Designing a minibinder for a ribosomal subunit interface protein

The target is the ribosomal subunit interface protein from Bacteroidota.

Target sequence: MPETKFHIELSIKTTHDFECYGKFMLGCIRKFANSLFQKMKGNKKVDDQTILKLEFVETRNDLPVNVQVISCSLEQLAENCRTVTKEIFKFYNLEKS

Starting binder sequence: SDEEIERRYKEFKYQLVADLATGESSNPYVEFKKNPEQEDIIEELAEKLLEEGPEGHIELLKQ

All structures here are computed rather than measured, so every effect on binding is a prediction.

Mutant 1. Problem: Is L61A, in helix 3, predicted to let the binder engage the target more strongly than the starting design, the initial reference? Solution: No, about as strongly. Binder Leu61 rests against target Phe89 and Lys90, which the shorter alanine no longer reliably reaches. Binder Ile58 takes up those contacts and may compensate. The reference stays.

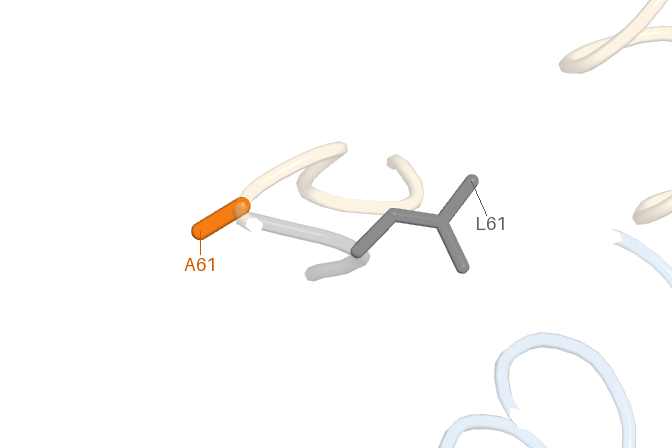
L61A is shown with the old binder laid onto the new pose, the old side chain gray and the new one orange; target residues, blue in other close-ups, are too distant to draw. These views use one predicted model apiece and draw its polar contacts as dashes; only those that persist from model to model count as bonds in the text.

Mutant 2. Problem: Does combining L16F, L45H and L61R improve predicted binding, or is it a liability? Solution: It's a severe liability. In the reference, these binder leucines, one per helix, cover largely nonpolar surface: Leu16 meets target Phe24 and Thr85, Leu45 meets target Tyr21, Leu77 and Ala78, and Leu61 meets target Phe89 and Lys90. The mutant cannot be placed reliably on the target. Added bulk or polarity may be responsible, but no single change can be blamed.

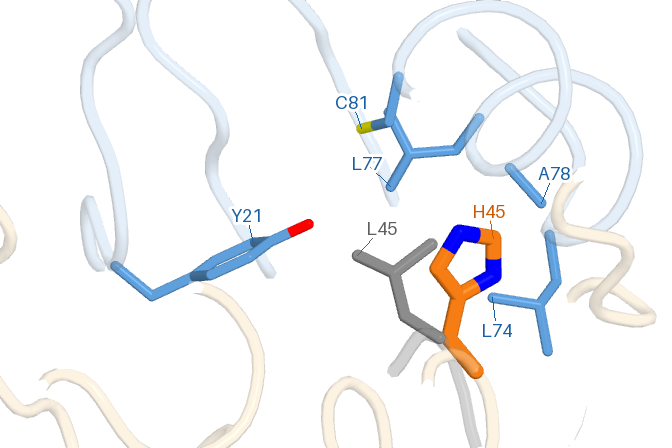
L45H is shown with the mutant laid onto the reference pose, near target Tyr21, Leu74, Leu77, Ala78 and Cys81.

Mutant 3. Problem: Which better describes the mutant with Y29W, E31K and L61I: a stronger predicted binder than the reference, or a weaker one? Solution: A weaker one. Binder loop position 29 and strand position 31 keep their backbone hydrogen bonds to target Met25 and Lys23, and the tryptophan adds packing against Met25. However, binder Ile61 cedes target Phe89 and Lys90 to binder Leu60, and binder Lys33 loses its salt bridge to target Glu19. The effects of the individual changes cannot be separated.

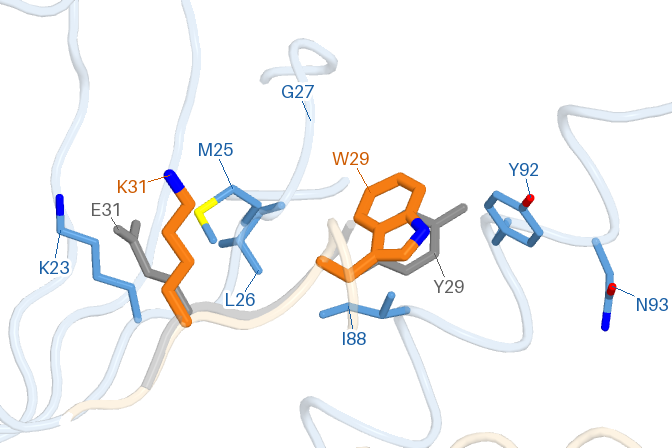
Y29W and E31K are shown with target residues including Lys23, Met25, Ile88 and Tyr92.

Mutant 4. Problem: Will K48A, in helix 2, let the modeled binder engage the target more strongly? Solution: No, less strongly. Binder Lys48 lies along target Leu74, Glu75 and Ala78 and forms a salt bridge with Glu75. Alanine keeps only a backbone hydrogen bond to target Arg82, and binder Lys33 again loses target Glu19. Lysine probably suits this site because it offers both a long hydrocarbon stem and a positive tip.

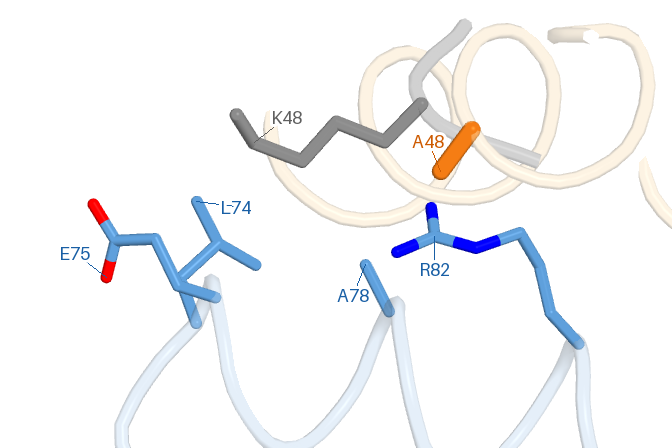
K48A is shown with target Leu74, Glu75, Ala78 and Arg82.

Mutant 5. Problem: Does Y9F, in helix 1, improve predicted binding, or is it a liability? Solution: It improves predicted binding, and this mutant becomes the reference. Binder Phe9 keeps the tyrosine's contacts with target Lys86 and Phe89 and adds Thr85. Removing the hydroxyl may let the ring settle better against this target helix. Elsewhere, binder Glu55 reaches target Arg82, while binder Leu61 leaves target Lys90.

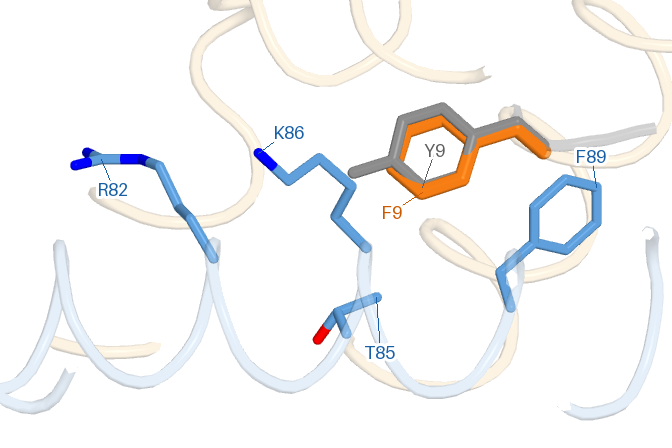
Y9F is shown with target Arg82, Thr85, Lys86 and Phe89.

Mutant 6. Problem: Is the F9W mutant expected to be a stronger binder than the reference, or a weaker one? Solution: A much weaker one. Binder Trp9 touches target Thr85, Lys86 and Phe89, just as phenylalanine does. Binder Glu55 loses target Arg82, while binder Leu61 gains target Lys86 and Lys90. These contacts do not explain so large a drop, though the bigger ring may fit poorly.

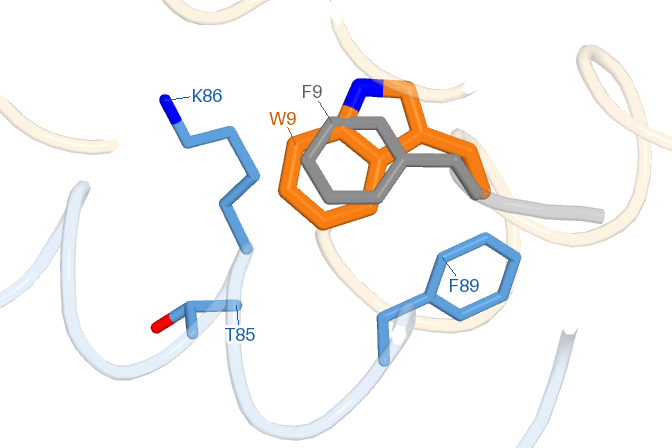
F9W is shown with target Thr85, Lys86 and Phe89.

Mutant 7. Problem: Is L45Q, in helix 2, predicted to let the binder engage the target more strongly? Solution: No, far less strongly. Binder Leu45 sits in a hydrophobic patch formed by target Tyr21, Leu74, Leu77 and Ala78. With glutamine, the binder's placement becomes uncertain. A likely reason is the cost of burying a polar amide where it has few hydrogen-bond partners.

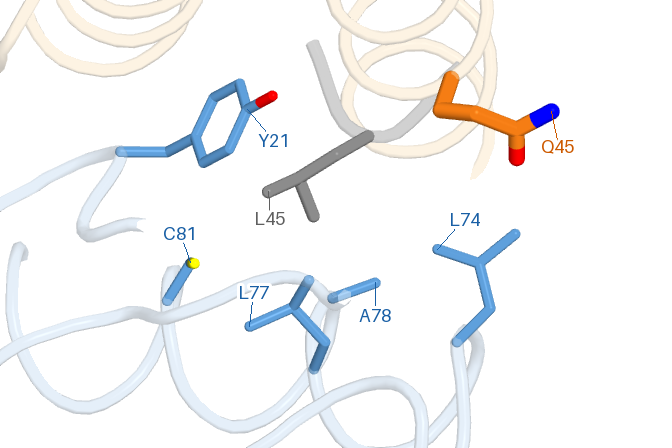
L45Q is shown with target Tyr21, Leu74, Leu77, Ala78 and Cys81.

Mutant 8. Problem: Does combining F12Y, P36K and I42P improve computed binding, or is it a liability? Solution: It's a major liability. In the reference, binder Phe12 in helix 1 contacts target Thr85 and Phe89. In helix 2, binder Pro36 grazes target Glu19 and Tyr21, and binder Ile42 leans on that tyrosine. The mutant yields no dependable bound arrangement. Proline can break a helix and a buried hydroxyl can be costly, but neither is tested alone.

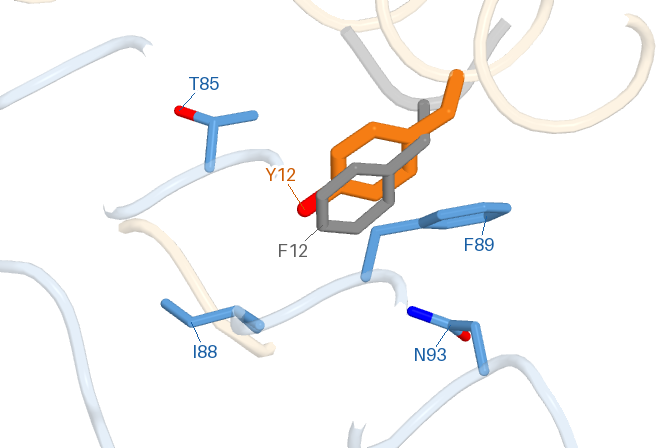
F12Y is shown with target Thr85, Ile88, Phe89 and Asn93.

Mutant 9. Problem: Which better describes the K13Y mutant: a stronger predicted binder than the reference, or a weaker one? Solution: A stronger binder, and the new reference. Binder Lys13 in helix 1 only brushes target Thr85, whereas tyrosine lies against both Thr85 and Arg82. The ring plausibly gives that arginine a broad surface while removing a nearby positive charge. Contacts also shift around target Tyr21, which now meets binder Phe32.

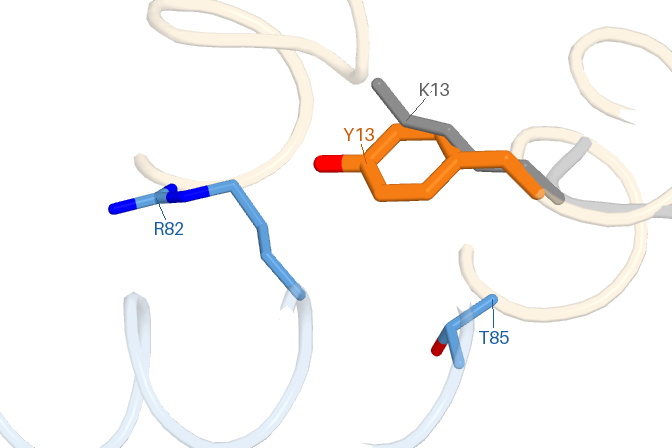
K13Y is shown with target Arg82 and Thr85.

Mutant 10. Problem: Will K33F, Q38N and K48Y together let the modeled binder engage the target more strongly? Solution: No, far less strongly. On the binder's strand, Phe33 keeps the backbone bond to target Tyr21 and adds packing from target Cys20 to Lys23. In helix 2, however, binder Asn38 lacks glutamine's hydrogen bonds to the backbone of target Ile12 and Glu19, and binder Tyr48 retains packing but forfeits the salt bridge to target Glu75. Binder Phe32 also loses target Tyr21 and Phe24. Together, these losses may outweigh the added packing.

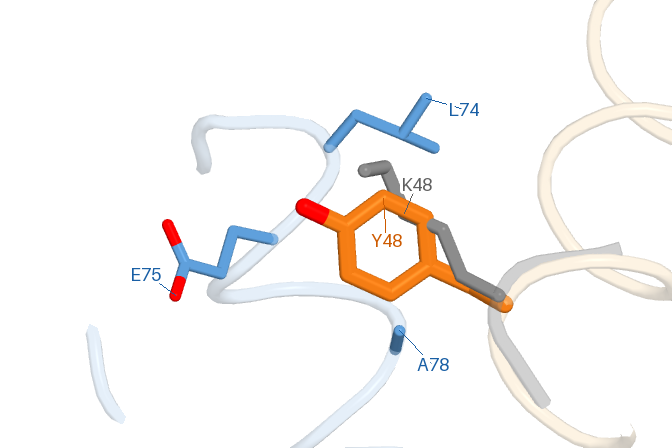
K48Y is shown with target Leu74, Glu75 and Ala78.

Mutant 11. Problem: Does L60E, in helix 3, improve predicted binding, or is it a liability? Solution: Neither; it's neutral, and the reference stays. Binder Leu60 rests against target Lys86. Glutamate forms a salt bridge with that lysine instead, but sits near the negative target Glu87, while binder His57 loses target Glu79 and Thr83. The gains and losses may cancel.

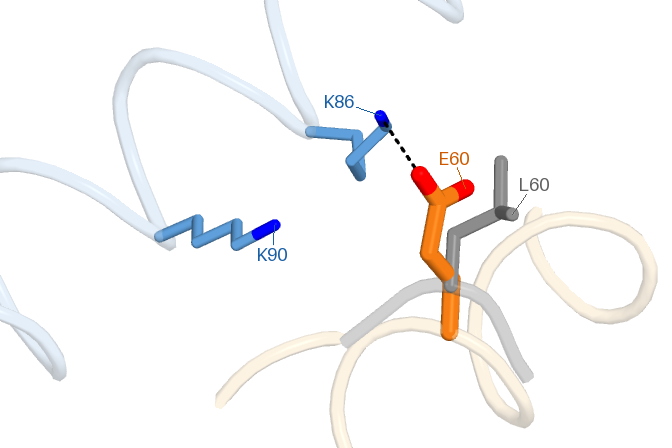
L60E is shown with target Lys86 and Lys90.

Mutant 12. Problem: Is the L45R mutant expected to be a stronger binder than the reference, or a weaker one? Solution: A far weaker one. Binder Leu45 nestles against target Leu74, Leu77 and Ala78, and with arginine there is no trustworthy model of the complex. As with glutamine, and histidine in an earlier combination, the result suggests that this patch tolerates polar or charged groups poorly.

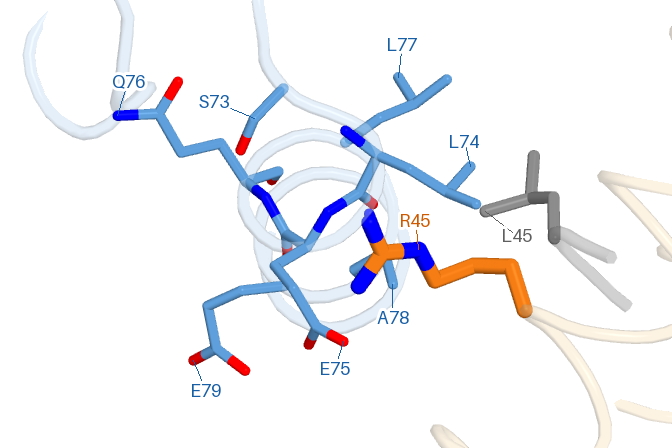
L45R is shown with the mutant laid onto the reference pose, beside target residues Ser73 through Glu79.

Mutant 13. Problem: Is D40E, in helix 2, predicted to let the binder engage the target more strongly? Solution: No, about as strongly. Neither Asp40 nor Glu40 of the binder makes lasting contact with the target, and the charge is unchanged, so the extra length presumably matters little. The change is not kept.

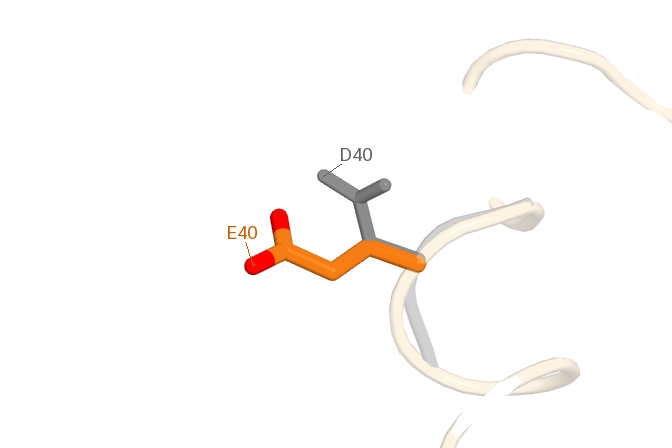
D40E is shown with no target residue near enough to draw.

Mutant 14. Problem: Does combining L16M, V30W and E52L improve predicted binding, or is it a liability? Solution: It improves predicted binding, and all three changes enter the reference. In helix 1, binder Met16 reaches target Phe24 and Cys81 as well as Thr85, which leucine already touches. On the strand, binder Trp30 meets target Phe24, as valine does. In helix 2, binder Leu52 gives up a salt bridge to target Arg82, but removes a negative charge beside target Glu79 and lies against Ala78, Glu79 and Arg82. Better nonpolar coverage and less repulsion could explain the gain, though no change earns individual credit.

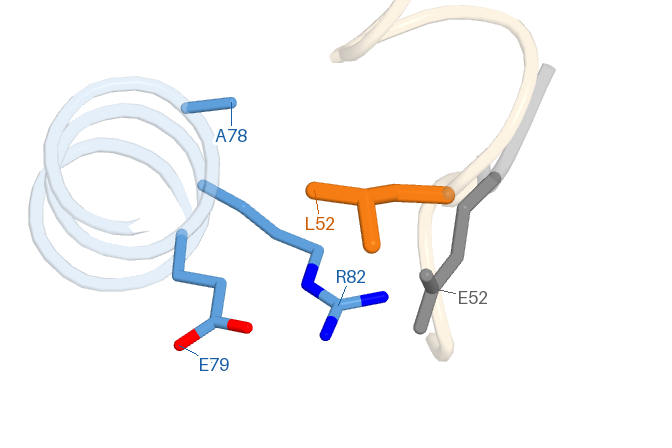
E52L is shown with target Ala78, Glu79 and Arg82.

Mutant 15. Problem: Which better describes the E24K mutant: a stronger predicted binder than the reference, or a weaker one? Solution: Neither; it is predicted to bind equivalently. Binder position 24 lies in a loop with no persistent target contact before or after, which probably explains why charge reversal is tolerated despite some contact shifts elsewhere. The reference stays.

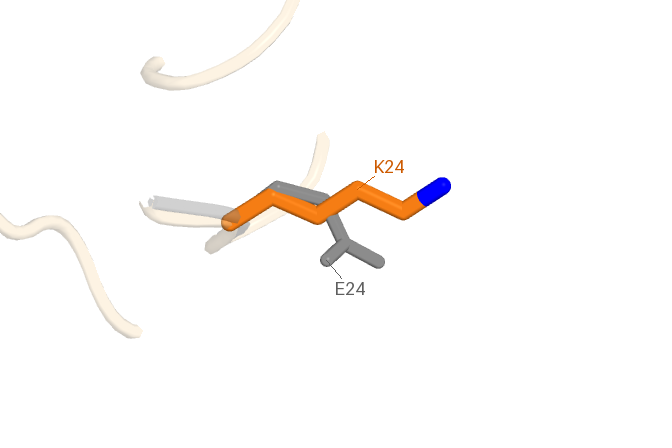
E24K is shown with no target residue within drawing range.

Mutant 16. Problem: Will L60E, made in the present reference, let the modeled binder engage the target more strongly? Solution: No, less strongly. Binder Leu60 only skims target Lys86 and Lys90, and glutamate forms salt bridges with both. Yet it again approaches target Glu87, while binder Met16 loses target Cys81, binder Leu52 loses target Glu79, and binder Gln38 loses its hydrogen bond to target Glu19. These losses may be why a previously neutral change now carries a cost.

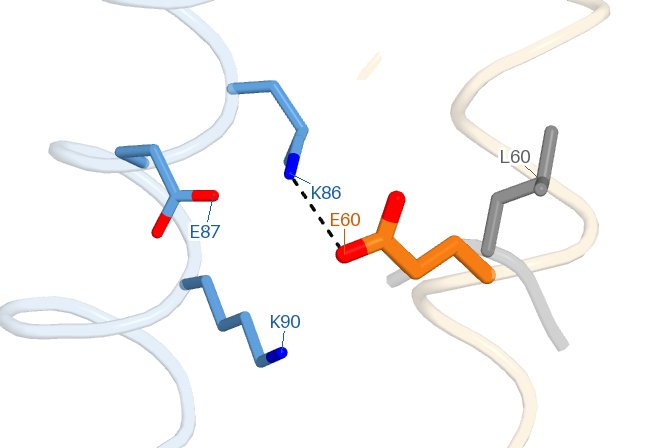
L60E is shown with target Lys86, Glu87 and Lys90.

Mutant 17. Problem: Does Q38K, in helix 2, improve computed binding, or is it a liability? Solution: Neither; it's neutral, and the change is not kept. Binder Lys38 retains glutamine's contact with target Ile12 and adds Thr14, but loses the hydrogen bond to the backbone of target Glu19. The new packing may offset that loss.

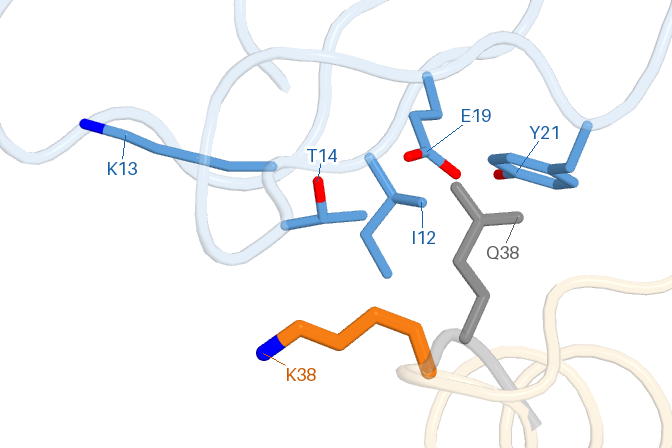
Q38K is shown with target Ile12, Lys13, Thr14, Glu19 and Tyr21.

The best design overall is mutant 14, which carries Y9F, K13Y, L16M, V30W and E52L. It is predicted to bind far better than the starting design, and its interface is modeled with confidence.

Final binder sequence: SDEEIERRFKEFYYQMVADLATGESSNPYWEFKKNPEQEDIIEELAEKLLELGPEGHIELLKQ

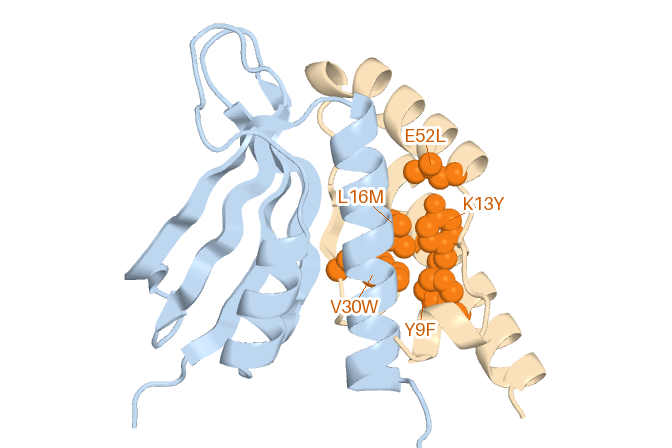
The final complex is shown with the target pale blue, the binder pale orange and the side chains that differ from the start as orange spheres.

The predictions favor a binder that covers the target's helical face with well-fitted nonpolar side chains. Binder Phe9 and Phe12 cover target Thr85 and Phe89, with phenylalanine preferred to tyrosine or tryptophan at position 9. Binder Tyr13 suits target Arg82, binder Leu45 fills the patch around target Leu77, and binder Lys48 supplies length and a positive charge beside target Glu75. Binder Met16, Trp30 and Leu52 are favored as a group. Alongside these, binder positions 29, 31 and 33 pair through their backbone with target Met25, Lys23 and Tyr21, and binder position 38 accepts glutamine or lysine against target Ile12.

The predictions disfavor a polar or charged residue at binder position 45, tryptophan at 9, and shortening Lys48 to alanine. Glutamate at binder position 60 is neutral at best despite its salt bridging, and the changes away from the interface, at 24 and 40, offer no predicted gain.